Scientist: The target is a bacterial HicB family protein, with this sequence: MTYKGYTGRVEFDDEAMTFHGEVIGIRDVVTFQGKTVNELEKAFHDSVDDYLDMCKSRGEEPEKPFSGSSW

The starting antibody Fv, numbered sequentially along each chain, is: VH: EVQLLESGGGLEQPGGSLRLSCVVSGFTFSKYDMNWVRQAPGKGLEWVAIILKNGDDTYHADSVKGRFTISRDDSKNTLFLQMNNLRAEDTAVYYCTTDINNPDLAGLVFWGQGTLVTVSS VL: DIVMTQSPLSLPVSPGEPASISCRSTQSPPGGLPMLVDWYLQKPGQSPQLLIYLISKRASGVPDRFSGSGSGTYFTLKISRVEAEDFGVYYCVQSTEYPYTFGQGTKLEIK

The predicted pose of the binder on its target:
């Protein structure tokens, strides 16, 4: 799944009975989860937004996965 | 002992309103998502709505969206369904049910006995 | 919306015989994710009761004569030997995404 240029890799964890995801292609660890695909997608969007807000509050430039390959 | 007790069903005319209640005991109500599921007489099960345990997120079936509103009061262990602008196709037994998502058990685990809603002109 | 289609809709069976019920979805979840499929039994005059969750896991107190299997868009509930308390209507349901959608039901009835 994708949001604001970020990609989330997702899987189902049958031990936790939940869908899990991780934003790939950045150094920071950004994870999310949800019991349905709907909640998982919302959690993904929220986690990306929180990451961007954190970067902004610290005065840091957010890392751009794959689009940052323009470097 | 887990108990889910629905109430508020009855006979109503098209365009009318009803409010269903489901009083829950025997588990920590605030920890679980809650659903309404209905069954028209002689028909199968139809999911109506869910309210998540945080109380902020709700989802409704398209057939009831804009007319029905699910809500909860965790201080009273009570689930609600406000039913406005009723139609004949809303005639059904309405069940409240607990949505559990634990490693050892998941799904619609606890069900009430249902309350009958009849909508007829 | 994901449509769940059950087959057969009526299944006459003698006690002691096996039974098999299928459930087919219109689509798979993205990214190779599994469909979250559960099975319920509704006995006459009763509320539904959970039998199987996550395709193949038996709920507490469900006898081991009940088994679930499947992947992709095709799922099966099997009863190895039907007993008197097994008669009623069986439903599959997907809870992968909203709306949750039930199959039409399969009535397991005495032959």

Colleague: Every structure and every effect on binding here is a computed prediction, not a measurement.

Scientist: In the binder's light chain, L:Pro34 rests against the target's Phe12. Is the swap L:p.Pro34Phe expected to increase affinity?

Colleague: No, a decrease is expected, so the starting design stays as the template. The variant cannot be placed reliably on the target. Proline may help shape CDR-L1, or phenylalanine may be too bulky here.

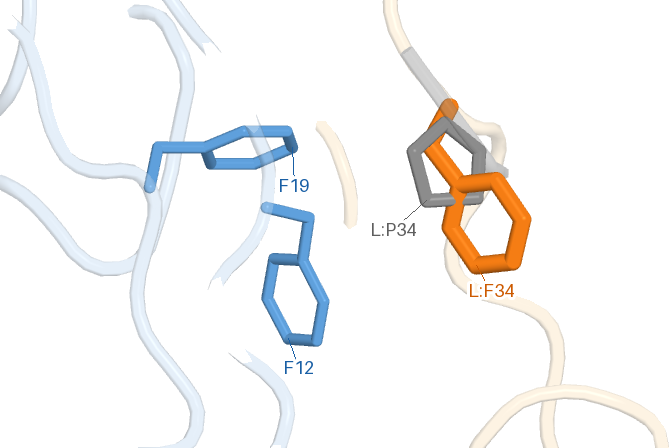
L:p.Pro34Phe near target Phe12 and Phe19, with the old side chain gray, the new one orange and target residues blue. Here and below, any dashes link polar atoms that lie close in one sampled model; only those that persist from model to model count as bonds in the text.

Scientist: In the heavy chain, H:Asp57 grazes target Lys42. Would H:p.Asp57Pro be an upgrade?

Colleague: More of a predicted wash, and it isn't kept. Proline makes no lasting contact, and H:Asp33 no longer sits near the like charge of target Glu39. Such a faint contact probably leaves little to lose.

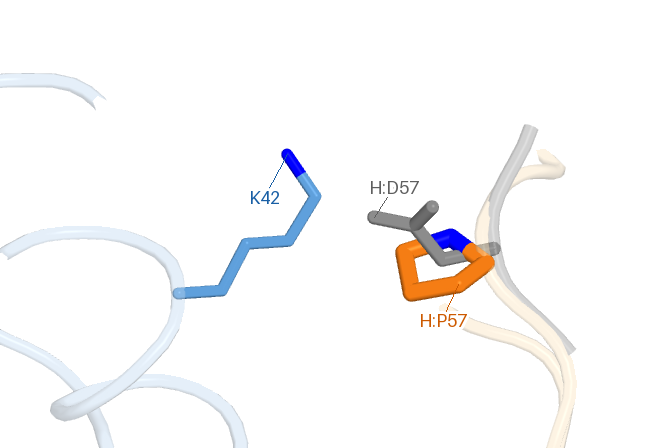
H:p.Asp57Pro beside target Lys42.

Scientist: Take H:p.Asp33Glu, H:p.Leu52Gly, L:p.Tyr98His and L:p.Tyr100His together. On the target, H:Asp33 forms a salt bridge with Lys35, H:Leu52 leans on Glu39, L:Tyr98 engages Thr36, Asn38 and Glu39, and L:Tyr100 brushes Lys35 and Thr36. Enhancing or reducing?

Colleague: Expected to be strongly reducing, with no dependable binding pose. All four swaps disturb the same polar patch, but none can be blamed individually.

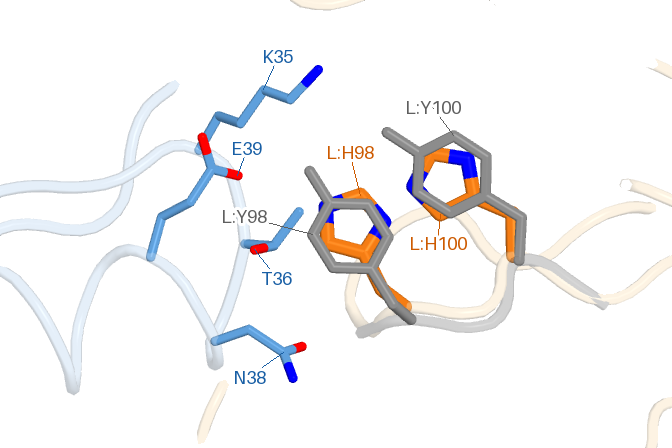
L:p.Tyr98His and L:p.Tyr100His laid onto the template's pose, with target Lys35, Thr36, Asn38 and Glu39.

Scientist: L:Glu97 only skims target Thr36 and Asn38. Should L:p.Glu97Tyr raise affinity?

Colleague: Yes, an increase is expected, and this becomes the template. The tyrosine packs against target Val37, while neighbouring L:Thr96 gains packing with Val37 and Phe19, though H:Leu52 loses Glu39. An aromatic ring likely covers the nonpolar valine better than a charged glutamate can.

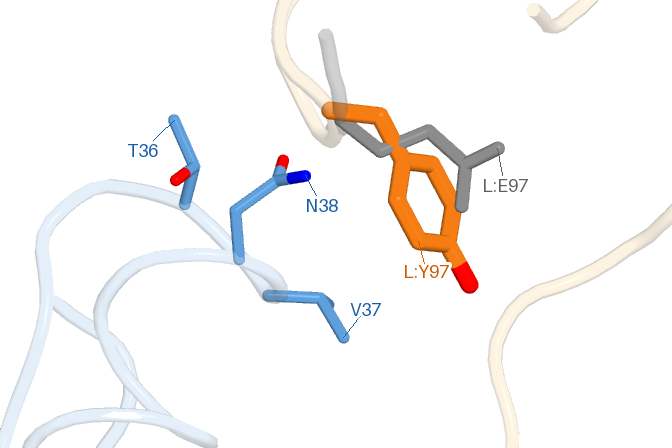
L:p.Glu97Tyr with target Thr36, Val37 and Asn38.

Scientist: Suppose that tyrosine on target Val37 is replaced through L:p.Tyr97Gln. An upgrade?

Colleague: No, a predicted downgrade, so tyrosine stays. Glutamine merely grazes target Thr36, Val37 and Asn38. L:Thr96 loses its new packing, and H:Pro103 loses its packing on target Glu15. Removing glutamate's charge seems insufficient, which suggests the nonpolar surface is what helps.

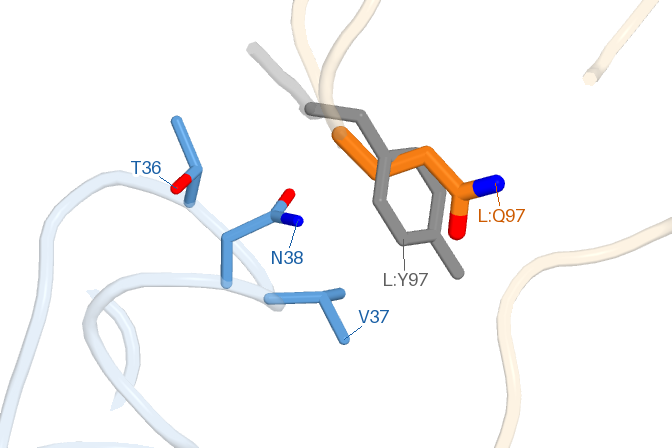
L:p.Tyr97Gln with target Thr36, Val37 and Asn38.

Scientist: L:Leu36 touches both Phe12 and Phe19 of the target. Is L:p.Leu36Met enhancing or reducing?

Colleague: Expected to be reducing. Methionine keeps Phe12 but loses Phe19. Both side chains are hydrophobic, so leucine's branched shape is probably what lets it meet both rings.

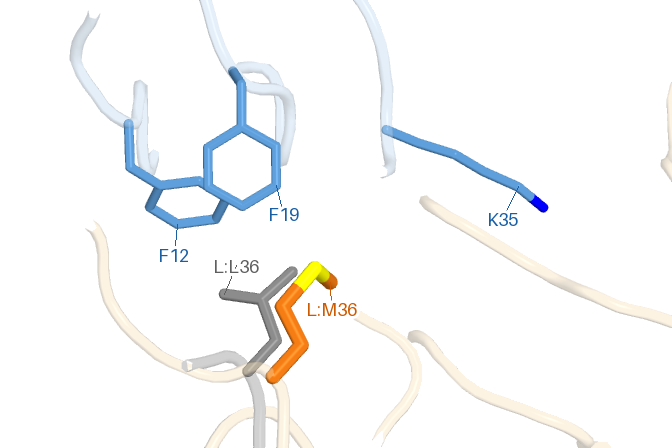
L:p.Leu36Met with target Phe12, Phe19 and Lys35.

Scientist: L:Leu33 lies across the target's strand residues Val10, Glu11 and Phe19. Is L:p.Leu33Ile expected to increase affinity?

Colleague: No, a decrease is expected. Of those, isoleucine keeps only Phe19, and L:Thr96 loses its packing too. New heavy-chain contacts with target Glu39 and Lys42 don't compensate. Branching closer to the backbone likely spoils the reach across the strands.

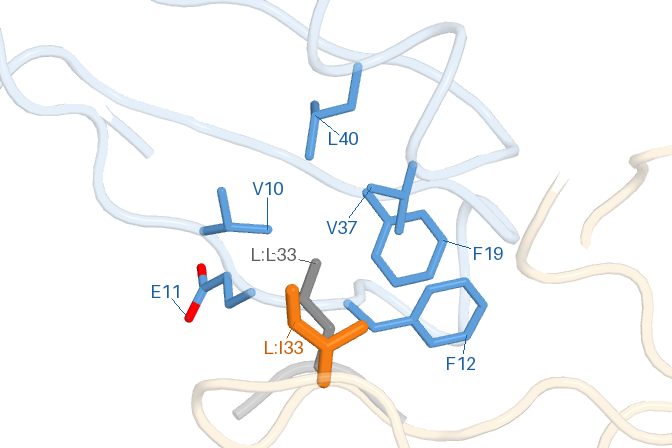
L:p.Leu33Ile with target Val10, Glu11, Phe12, Phe19, Val37 and Leu40.

Scientist: H:Tyr59 makes glancing contact with target Glu39. Would H:p.Tyr59Trp be an upgrade?

Colleague: Yes, a predicted upgrade, and the new template. Tryptophan covers Asn38 and Glu39 on the target's helix, probably because its larger ring spans the gap. H:Leu52 and H:Asp57 also settle against Glu39 and Lys42. The gain comes despite H:Asp99 losing its salt bridge to Lys35, L:Thr96 losing its packing on Val37, and H:Asp33 again nearing Glu39.

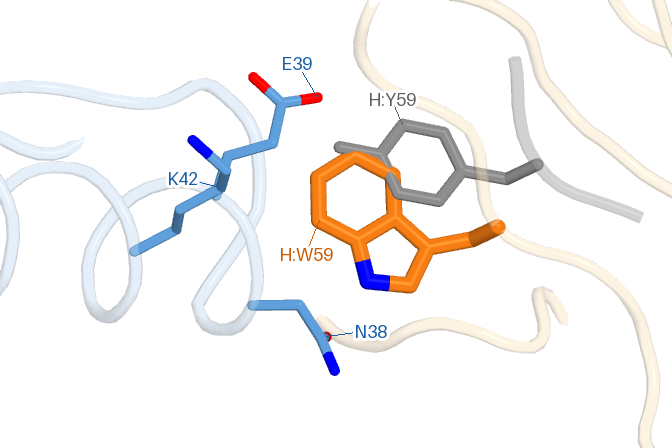
H:p.Tyr59Trp with target Asn38, Glu39 and Lys42.

Scientist: L:Tyr98 now hydrogen-bonds to target Lys35 and Glu39, packs along Thr36, Asn38 and Glu39, and bonds to Asn38 through its backbone. Is L:p.Tyr98Asn enhancing or reducing?

Colleague: Expected to be reducing. Asparagine keeps the backbone bond and hydrogen-bonds to Thr36 and Glu39, but packs only against Thr36. L:Thr96 loses Phe19, while H:Asp99 and L:Tyr100 gain bonds to Lys35. Those polar contacts apparently cannot replace the ring's broad coverage.

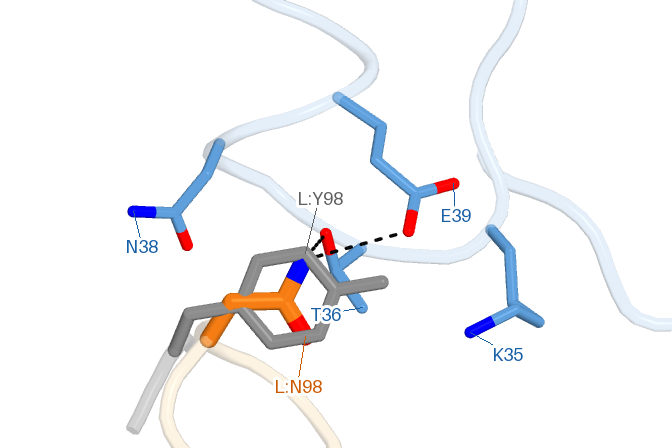
L:p.Tyr98Asn with target Lys35, Thr36, Asn38 and Glu39.

Scientist: Consider H:p.Leu52Pro, H:p.Pro103Leu, L:p.Leu36Pro and L:p.Ser95Pro. On the target, H:Leu52 meets Glu39 and L:Leu36 meets Phe12 and Phe19, while H:Pro103 brushes Glu15 and Met17, and L:Ser95 brushes Lys35 and Thr36. Should affinity rise?

Colleague: No, a large decrease is expected, and no convincing pose emerges. Proline restricts the backbone and cannot donate a backbone hydrogen bond, so adding three and removing another may distort the loops. The individual effects can't be separated.

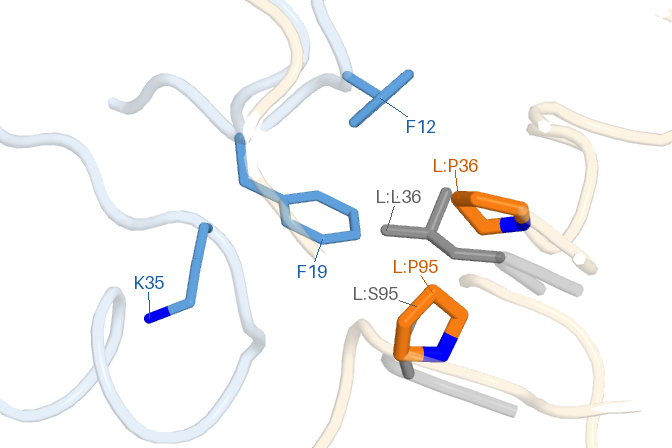
L:p.Leu36Pro and L:p.Ser95Pro laid onto the template's pose, with target Phe12, Phe19 and Lys35.

Scientist: Suppose H:p.Asn102Gly, L:p.Pro29Leu, L:p.Gly31Asp and L:p.Ser95Leu go in together. H:Asn102 grazes target Met17, L:Ser95 grazes Lys35 and Thr36, and the other two have no stable contact. An upgrade?

Colleague: Yes, a predicted upgrade, and all four enter the template. L:Leu29 now packs against target Phe19. H:Gly102 lightly touches Glu15, Ala16 and Met17, L:Leu95 keeps the same faint contacts, and L:Asp31 makes no steady ones. Extra hydrophobic cover on Phe19 is a plausible reason, but no variant isolates it.

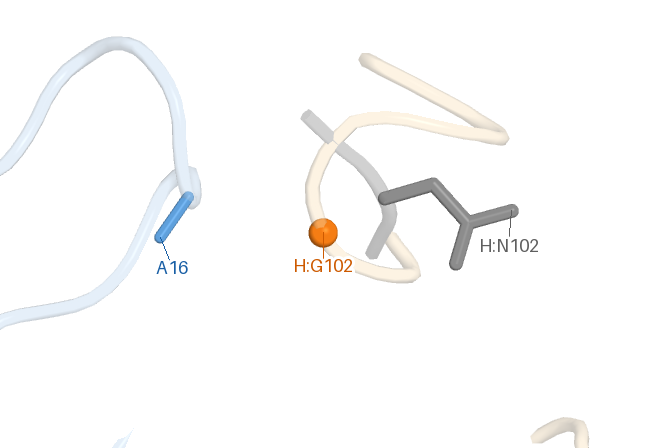
H:p.Asn102Gly beside target Ala16.

Scientist: H:Asp33 packs against target Lys35 and forms a salt bridge with it, but also lies near the negative Glu39. Is H:p.Asp33Thr enhancing or reducing?

Colleague: Expected to be sharply reducing. Threonine holds no steady contact, and Lys35 also loses its packing with H:Asp99 and its hydrogen bond with L:Tyr98. The aspartate seems to position that lysine for several partners, which outweighs any repulsion from Glu39.

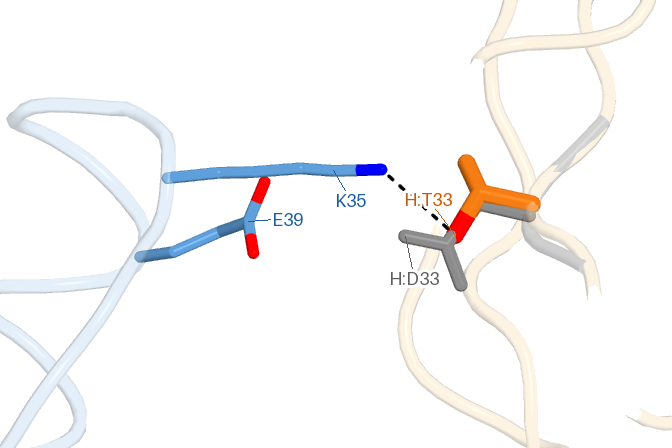
H:p.Asp33Thr with target Lys35 and Glu39.

Scientist: What about H:p.Gly102Asp, L:p.Pro34Ile, L:p.Leu95His and L:p.Tyr97Val? H:Gly102 skims target Glu15 to Met17, L:Pro34 sits on Phe12, L:Leu95 skims Lys35 and Thr36, and L:Tyr97 sits on Val37. Is an increase expected?

Colleague: No, a decrease is expected. L:Ile34 reaches both Phe12 and Phe19, L:Val97 keeps Val37, L:His95 remains marginal and H:Asp102 brushes only Met17. Meanwhile L:Leu29 loses Phe19, and L:Leu33 trades Glu11 for Val37. CDR-L1 may be rearranging unfavorably, but the contacts don't identify a culprit.

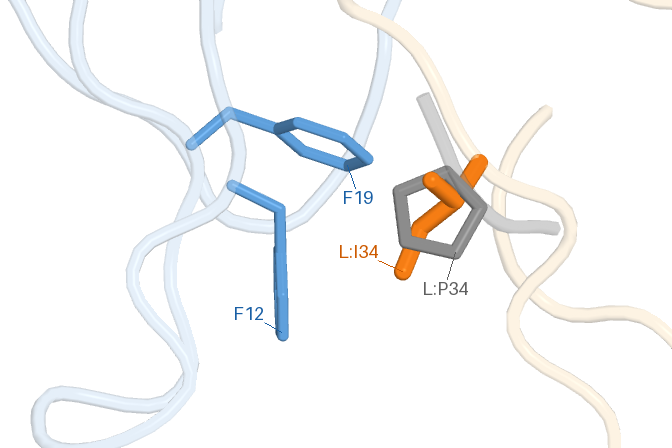
L:p.Pro34Ile with target Phe12 and Phe19.

Scientist: Back to L:Tyr98, with its contacts to target Lys35, Thr36, Asn38 and Glu39. Would L:p.Tyr98Asp be an upgrade?

Colleague: No, a large predicted downgrade. Aspartate hydrogen-bonds to Thr36, packs on Thr36 and Asn38, and keeps the backbone bond. But the bonds to Lys35 and Glu39 vanish, and L:Leu36 loses Phe19. Its negative charge beside Glu39 probably compounds the loss of the ring.

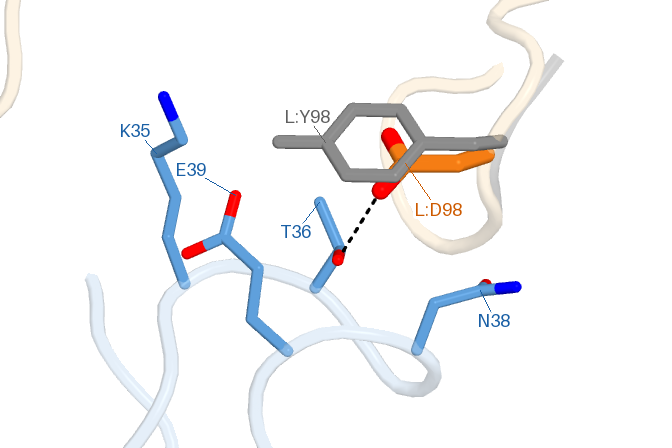
L:p.Tyr98Asp with target Lys35, Thr36, Asn38 and Glu39.

Scientist: Take H:p.Asp57Tyr, H:p.Asp99Trp, L:p.Leu33Val and L:p.Tyr53Leu. The aspartates now form salt bridges with target Lys42 and Lys35, respectively. L:Leu33 covers Val10, Glu11 and Phe19, and the framework residue L:Tyr53 rests on Met17. Enhancing or reducing?

Colleague: Expected to be strongly reducing, with no trustworthy pose. The set removes both of those charge pairs and shrinks two packing residues. Any of these changes could contribute.

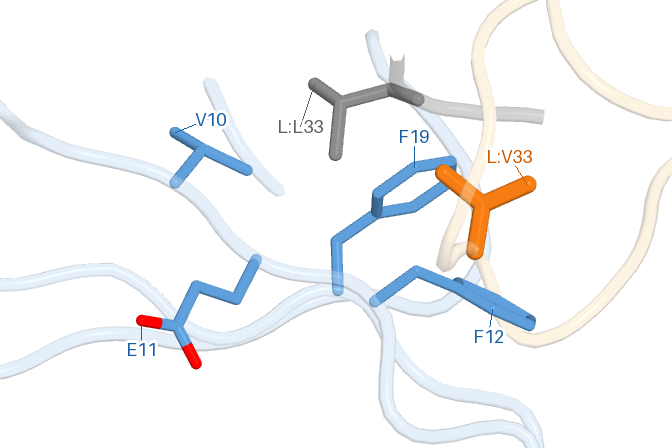
L:p.Leu33Val laid onto the template's pose, with target Val10, Glu11, Phe12 and Phe19.

Scientist: L:Leu54 lies against target Phe12, Asp14 and Met17. Is L:p.Leu54Met expected to increase affinity?

Colleague: No real change is expected, and leucine stays. Methionine keeps the same partners, although L:Leu36 loses Phe19. This spot seems to tolerate a flexible hydrophobic side chain of similar size.

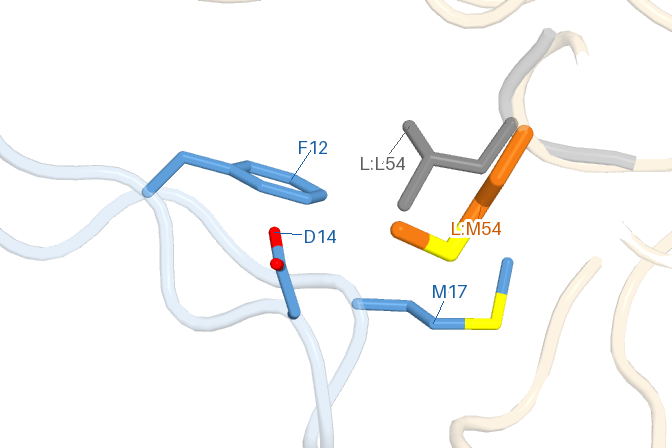
L:p.Leu54Met with target Phe12, Asp14 and Met17.

Scientist: Suppose L:Tyr98, still spanning target Lys35 to Glu39, is changed by L:p.Tyr98Ser. An upgrade?

Colleague: No, a large predicted downgrade. Only the backbone hydrogen bond to Asn38 survives. Serine has a hydroxyl too, but it presumably needs tyrosine's ring to carry it out to Lys35 and Glu39 and to supply the packing.

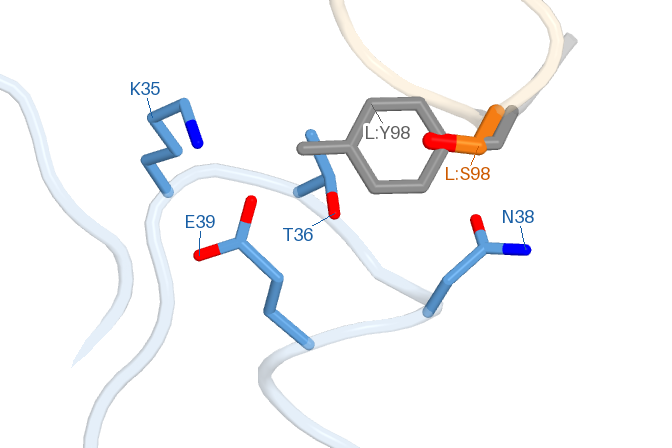
L:p.Tyr98Ser with target Lys35, Thr36, Asn38 and Glu39.

Scientist: Which design comes out best overall?

Colleague: The one carrying H:p.Tyr59Trp, H:p.Asn102Gly, L:p.Pro29Leu, L:p.Gly31Asp, L:p.Ser95Leu and L:p.Glu97Tyr. It is predicted to bind far better than the start, with a confidently modelled interface. Its sequence is: VH: EVQLLESGGGLEQPGGSLRLSCVVSGFTFSKYDMNWVRQAPGKGLEWVAIILKNGDDTWHADSVKGRFTISRDDSKNTLFLQMNNLRAEDTAVYYCTTDINGPDLAGLVFWGQGTLVTVSS VL: DIVMTQSPLSLPVSPGEPASISCRSTQSLPDGLPMLVDWYLQKPGQSPQLLIYLISKRASGVPDRFSGSGSGTYFTLKISRVEAEDFGVYYCVQLTYYPYTFGQGTKLEIK

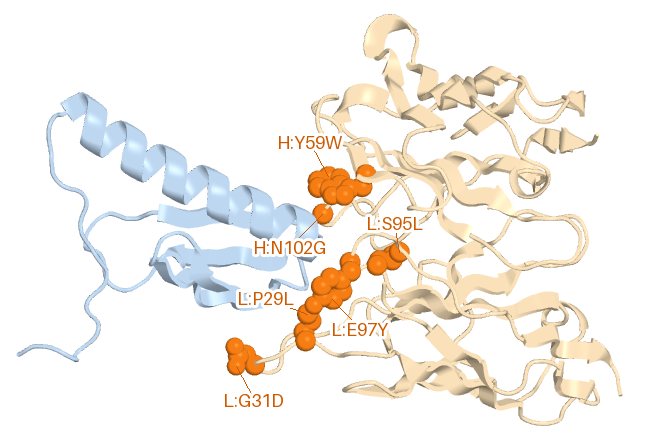
The whole final complex, with the target pale blue, the binder pale orange and side chains that differ from the start as orange spheres.

Scientist: So what does this target want from a binder?

Colleague: The predictions favor well-fitted hydrophobic cover over the target's Val10, Phe12, Met17 and Phe19. That comes from L:Leu33, L:Pro34, L:Leu36 and L:Leu54, joined by L:Leu29, L:Tyr53 and H:Ile100. Shape matters, since even conservative swaps at L:33 and L:36 lower predicted affinity, whereas L:54 accepts methionine.

Around the target's helix, they favor large aromatics: L:Tyr97 on Val37, H:Trp59 on Asn38 and Glu39, and especially L:Tyr98, which combines packing with hydrogen bonds. Target Lys35 wants acidic partners, with H:Asp33 the best supported and H:Asp99 alongside. H:Asp57 pairs with target Lys42 and L:Lys57 with target Asp14, though neither salt bridge is tested alone.

They disfavor small or acidic residues at L:98, glutamate or glutamine at L:97, phenylalanine at L:34, loss of the charge at H:33, and combined swaps that alter several established contacts at once. The predicted gains all come from positions that start with little or no contact, while the main anchors stay in place.